The target is TsaE from Nautiliaceae, a protein of tRNA threonylcarbamoyladenosine biosynthesis. Its site is a largely helical surface with adjoining loops, where leucine, valine and tyrosine side chains lie among glutamates. The binder is an antibody Fv.

Target sequence: MRIEVNSLEDLNKVTECIKKSGKNIVILSGTLGSGKTTLVKEFVKNEGLNDTVTSPTFAIQNIYADTVYHYDLYNKGSGEFLALGMLEELEKDGWHFLEWGEGLEEVLKTYGLDYLKIKITIDGNKRVYECLN

Starting design: VH: EVQLVESGGGLVQPGGSLRLSCAASGFTFSSYGMNWVRQAPGKGLEWVGQINKFKKDDTTHYAESVKGRFTISRDDSKNSLYLQMNSLKTEDTAVYYCARTQSRFAFNIEYWGQGTTVTVSS VL: DIVMTQTPLSLSVTPGQPASISCKSSQSIDPDYAKVAINWVLQKPGQSPQRLIYELSKRDSGVPDRFSGSGSGTDFTLKISRVEAEDVGVYYCMQGYLTATFGQGTKLEIK

Numbering runs sequentially along each chain and follows no antibody scheme. Binder residues are marked VH or VL, and unmarked residues belong to the target. All structures and outcomes are computed predictions that have not been tested experimentally. Each trial is compared with the parent, the best design up to that point.

In trial 1, VH F105→L in CDR-H3 merits a look because it impairs predicted binding. The parent's phenylalanine rests against target L87, E88, E91 and Y111, whereas the variant cannot be placed on the target with confidence. Leucine is also hydrophobic, but may lack the breadth to cover this patch.

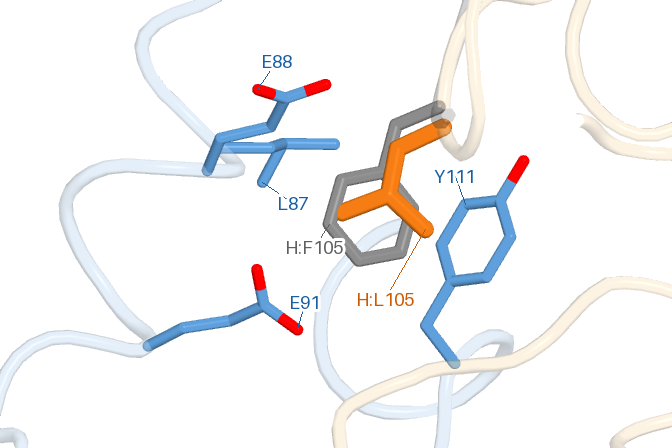
VH F105→L, with the old side chain in gray, the new one in orange and target L87, E88, E91 and Y111 in blue. Only one of the repeated predictions is pictured each time, with dashes for its possible hydrogen bonds; the text goes by what most predictions agree on, which may be fewer bonds.

If VH G33→A + VH F105→L were made, as in trial 2, binding would be expected to suffer. VH G33, in CDR-H1, has no consistent contact with the target, and the variant has no reliable bound structure. The added methyl group does not rescue the leucine replacement, and its own effect is unknown.

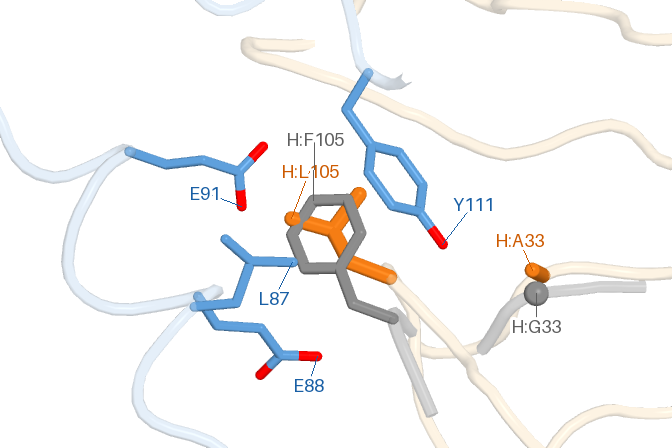
VH G33→A + VH F105→L, shown with target L87, E88, E91 and Y111.

Trial 3 compares VL D32→M with the parent, and the computed outcome is negative for binding. This CDR-L1 aspartate lies against target G79. A long nonpolar chain may fit poorly so near the target backbone, although the variant's placement is too uncertain to show it.

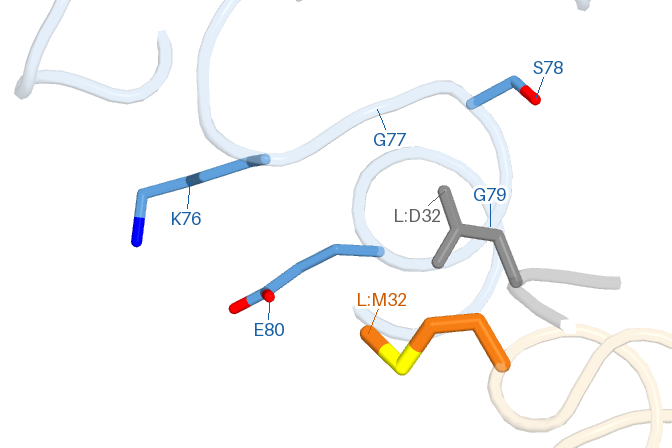
VL D32→M beside target K76, G77, S78, G79 and E80.

In trial 4, the VH N52→W + VL Y97→I variant is predicted to be a worse binder than the parent. VH N52 in CDR-H2 touches target Y111, while VL Y97 in CDR-L3 hydrogen-bonds to E106 and leans on V107. No dependable complex emerges for the variant. Tryptophan adds bulk and isoleucine removes a hydroxyl, and either could be responsible.

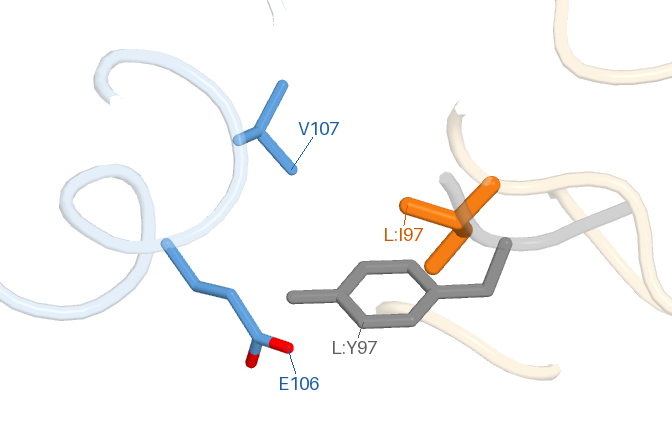
VL Y97→I with target E106 and V107.

In trial 5, VH F105→M is of interest because it weakens modelled binding. Methionine is flexible enough to adapt to many hydrophobic surfaces, yet the variant's position on the target is unresolved. Together with the leucine result, this suggests that the patch around L87 and Y111 prefers a flat aromatic ring.

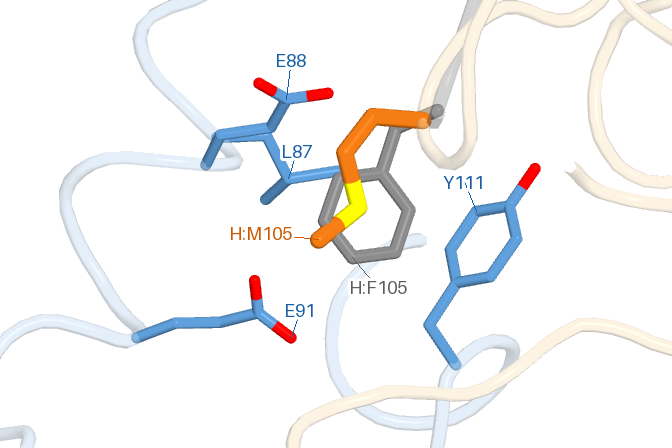
VH F105→M among target L87, E88, E91 and Y111.

With VH T59→I + VH R104→H, in trial 6, predicted binding would probably be compromised. VH T59 in CDR-H2 only grazes T110 and Y111. VH R104 in CDR-H3 forms a salt bridge with E91 and hydrogen-bonds through its backbone to E88. Histidine is shorter and mostly uncharged, so loss of the salt bridge is a plausible cause, but the variant's geometry is uncertain and neither replacement is tested alone.

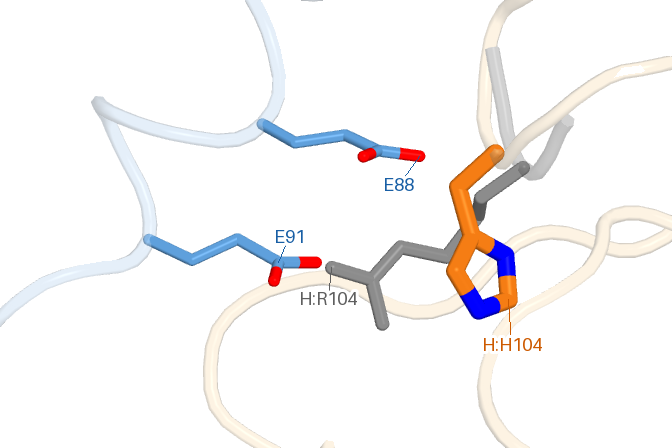
VH R104→H with target E88 and E91.

For VL Y97→L + VL L98→W, in trial 7, the computed comparison with the parent is unfavorable. In the parent these CDR-L3 neighbors cover one target helix, with VL L98 against E106, V107 and T110. The variant has no trustworthy docked arrangement. Removing the tyrosine's hydrogen bond or crowding the helix with an indole might each contribute.

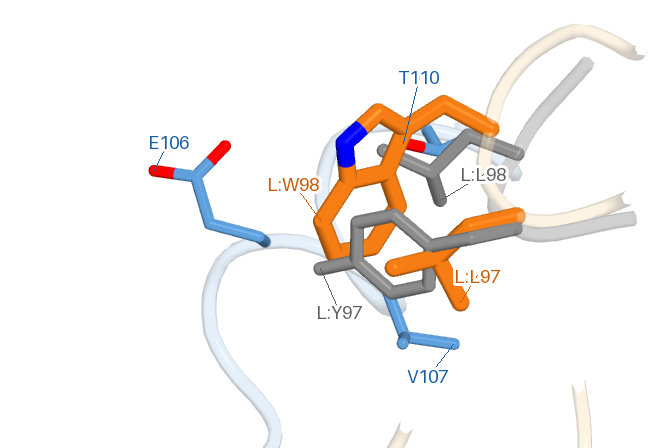
VL Y97→L + VL L98→W beside target E106, V107 and T110.

The VL Y97→R + VL L98→F variant of trial 8 is modelled as a poorer binder than the parent. Arginine could in principle pair with E106, but no confident complex supports that pairing. A complementary charge apparently does not make up for altering both side chains that meet V107.

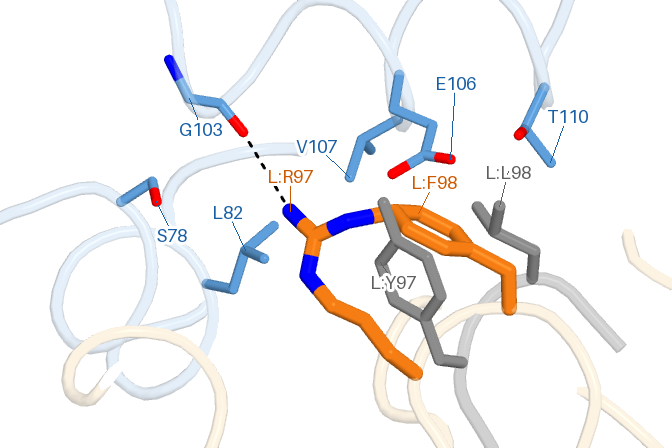
VL Y97→R + VL L98→F with target S78, L82, G103, E106, V107 and T110.

In trial 9, VH F105→M + VL L98→R deserves attention because it lowers predicted binding. The methionine is already unfavorable alone, and the arginine puts a charge where leucine meets V107 and T110. The variant's binding mode is undetermined, and the arginine's share of the loss cannot be separated.

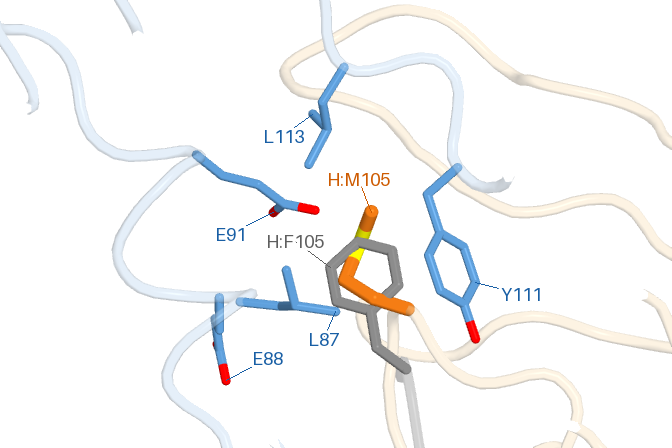
VH F105→M with target L87, E88, E91, Y111 and L113.

If VH F107→M were made, as in trial 10, binding would be expected to weaken. This CDR-H3 phenylalanine sits against L82 and Y111, and with methionine the Fv is no longer reliably positioned. A rigid ring probably spans these hydrophobic residues better than a narrow, flexible chain.

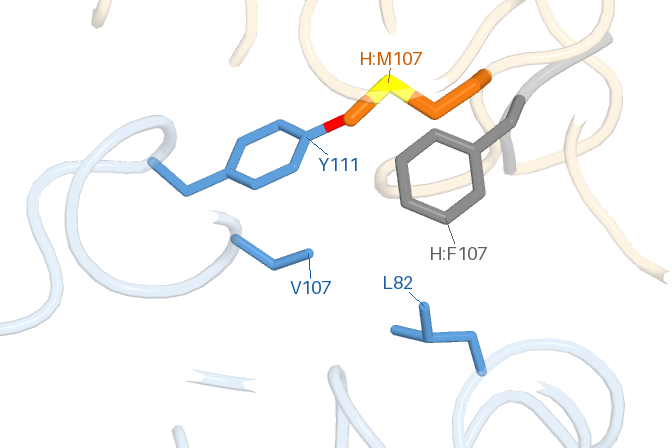
VH F107→M near target L82, V107 and Y111.

Trial 11 compares VH F54→W + VH R104→K with the parent, and the computed outcome is positive for binding. In CDR-H2, tryptophan keeps the phenylalanine's contacts with E91 and L113 and also reaches I25 and L90. Lysine preserves the salt bridge to E91 and the backbone hydrogen bond to E88, and now lies against E88 as well. Elsewhere, VH T59 gains a hydrogen bond to the backbone of Y111. Either replacement could account for the gain on this evidence, and both pass into the new parent.

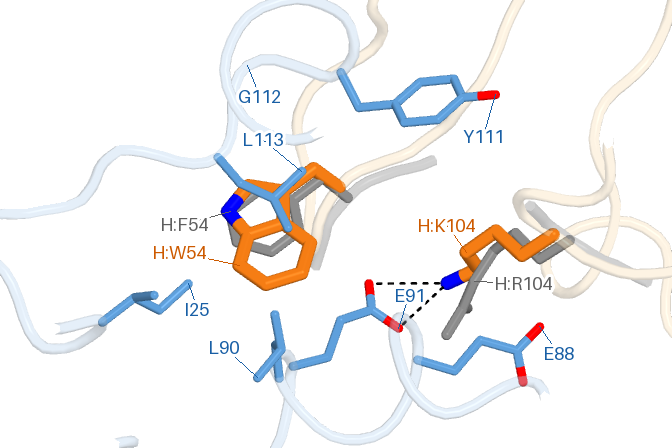
VH F54→W + VH R104→K with target I25, E88, L90, E91, Y111, G112 and L113.

In trial 12, VH A106→S merits a look because it leaves predicted binding about the same. The CDR-H3 alanine only brushes Y111, whereas serine hydrogen-bonds to it through its own backbone. VH F107 gains contact with T110, and VL Y33 with G79. However, VH N52 leaves Y111, and the hydrogen bonds from VH K55 to E91 and from VH T59 to Y111 disappear. Gains and losses seem to cancel, and the parent is retained.

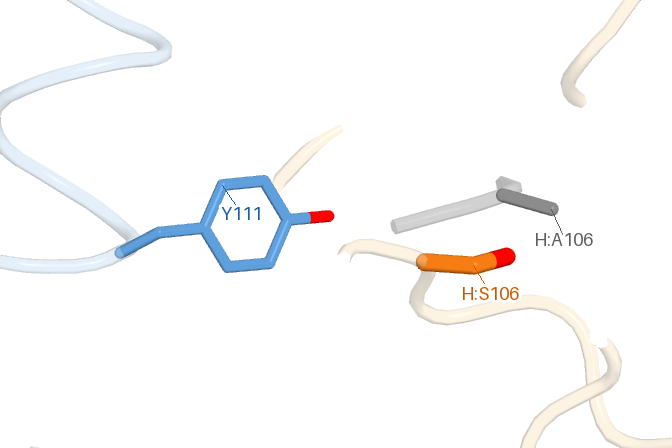
VH A106→S beside target Y111.

With VL L98→G, in trial 13, modelled binding would probably be reduced. Leucine covers E106, V107 and T110, but glycine makes only marginal contact with T110, and VH T59 also stops resting on Y111. The likely cost is the loss of nonpolar surface buried against this helix.

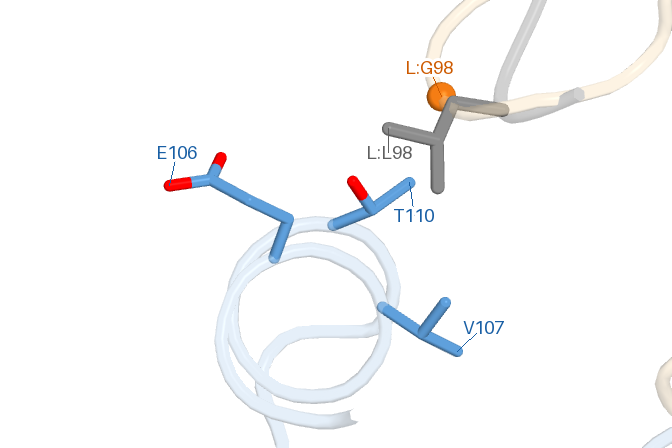
VL L98→G with target E106, V107 and T110.

For VL D32→N + VL L98→Y, in trial 14, the computed outcome against the parent is negative. The aspartate's contact with G79 fades to a light touch of asparagine on S78 and G79. Tyrosine, although larger than leucine, loses V107 and only skims E106 and T110. VH A106 gains a backbone hydrogen bond to Y111 and VL Y33 meets G103, while VH T59 loses its hydrogen bond to Y111. Looser contact at either replaced position could explain the result.

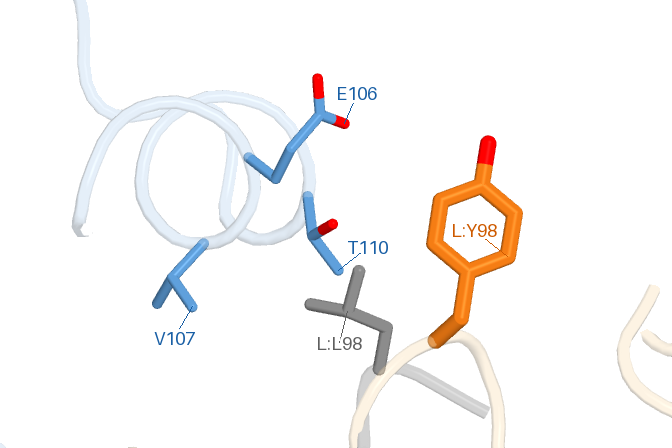
VL L98→Y beside target E106, V107 and T110.

In trial 15, the VH F105→S + VL L98→N variant is predicted to be a far worse binder than the parent. Small polar side chains replace both the ring on L87, E88 and Y111 and the leucine on E106, V107 and T110, and no credible complex remains. The large drop is consistent with removing hydrophobic support from both chains at once.

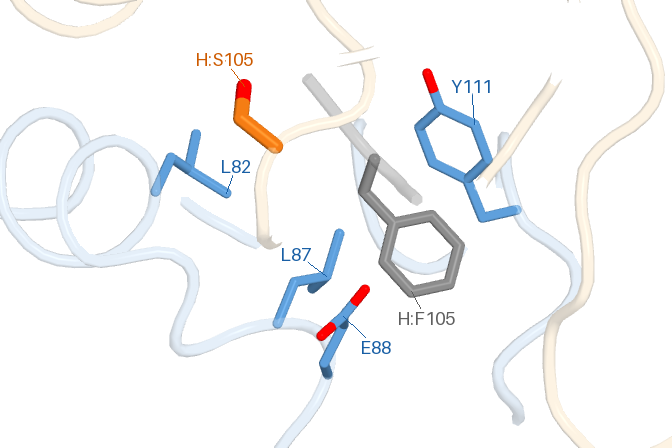
VH F105→S with target L82, L87, E88 and Y111.

In trial 16, VH W54→F is of interest because it improves predicted binding. The restored phenylalanine gives up I25 but keeps L90, E91 and L113. VL D32 gains a backbone-to-backbone hydrogen bond with G79, and VL Y33 shifts from L82 to G79, while VL V36 loses A83 and VL Y97 loses V107. These mixed changes do not clearly explain the improvement. The variant becomes the parent, and because it differs from the starting design only by VH R104→K, it isolates the lysine as favorable and shows that the tryptophan is not needed.

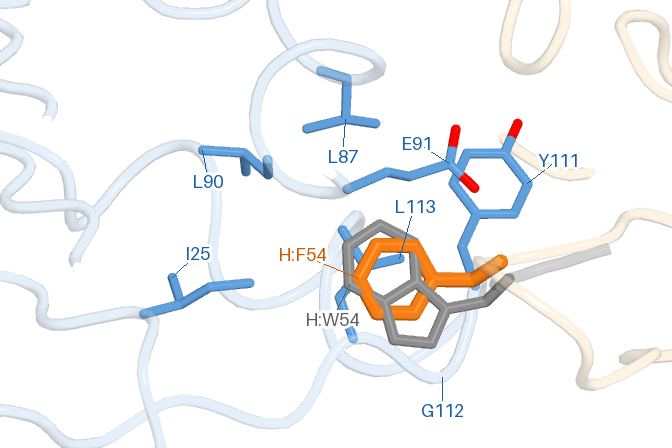
VH W54→F with target I25, L87, L90, E91, Y111, G112 and L113.

If VH F54→N + VH A106→S were made, as in trial 17, binding would be expected to improve. Asparagine gives up the ring's contacts with L90 and E91, stays against L113, and hydrogen-bonds to the backbone of Y111 and G112. Serine again turns a faint contact with Y111 into a backbone hydrogen bond. VH K55 gains a salt bridge with D93 and a hydrogen bond to the E91 backbone, and VH F105 regains E91. In exchange, VH T59 no longer rests on Y111, and VH K104 loses its backbone bond to E88 and its close packing with E91, though the salt bridge stays. A small amide may suit the exposed backbone at this helix end better than a ring does. The serine is neutral in trial 12, but on a different parent, so neither replacement earns sole credit. Both are kept.

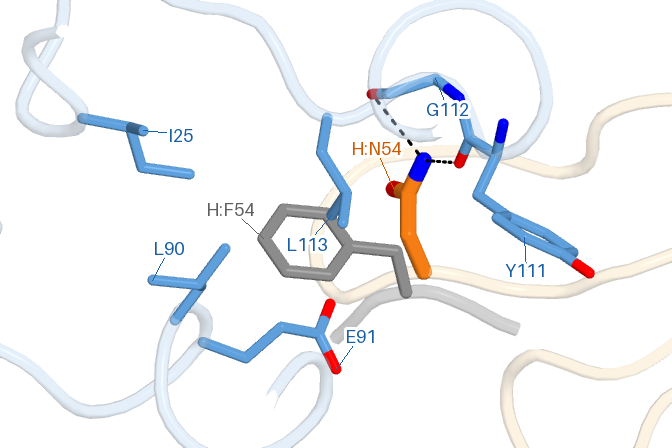
VH F54→N with target I25, L90, E91, Y111, G112 and L113.

The best design overall is that of trial 17, which carries VH F54→N + VH R104→K + VH A106→S. It is predicted to bind far better than the starting design, and its interface is modelled with confidence.

Final design: VH: EVQLVESGGGLVQPGGSLRLSCAASGFTFSSYGMNWVRQAPGKGLEWVGQINKNKKDDTTHYAESVKGRFTISRDDSKNSLYLQMNSLKTEDTAVYYCARTQSKFSFNIEYWGQGTTVTVSS VL: DIVMTQTPLSLSVTPGQPASISCKSSQSIDPDYAKVAINWVLQKPGQSPQRLIYELSKRDSGVPDRFSGSGSGTDFTLKISRVEAEDVGVYYCMQGYLTATFGQGTKLEIK

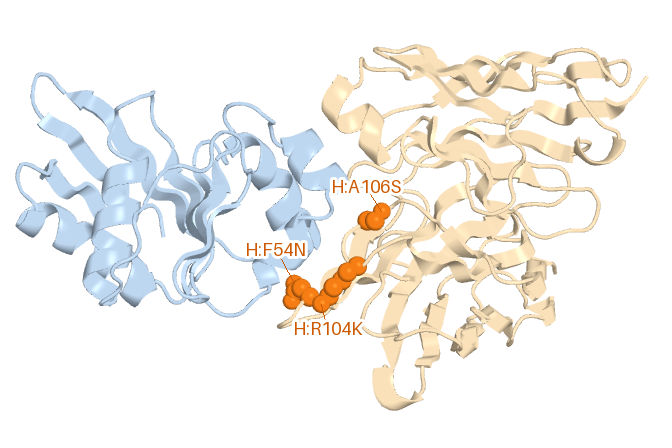
The whole final complex, with the target in pale blue, the binder in pale orange and side chains that differ from the start as orange spheres.

The predictions favor a hydrophobic center built around target Y111. Phenylalanine is preferred at VH 105, where it also covers L87 and L113, and at VH 107, where it also meets T110. Leucine at VL 98 fits the helix bearing E106, V107 and T110, alongside tyrosine at VL 97, although that tyrosine is only ever replaced in combination. VL Y33 and VL V36 cover the region around L82, and VH N52 and framework VH H61 meet Y111 and T110 respectively, but none of these is tested alone.

Around that center, the predictions favor polar groups matched to the target's acids and backbone. Lysine at VH 104 pairs with E91 and does better than arginine, and lysine at VH 55 reaches D93. Asparagine at VH 54, together with serine at VH 106, supplies hydrogen bonds around Y111 and G112. The predictions argue against trading either CDR-H3 contact phenylalanine for a nonaromatic side chain, removing the side chain at VL 98, or putting methionine at VL 32. Every combination with an aromatic, charged or polar residue at VL 98 also fares worse. Extra bulk is no guarantee of improvement, since tryptophan at VH 54 reaches more of the target than phenylalanine yet is predicted to bind less well.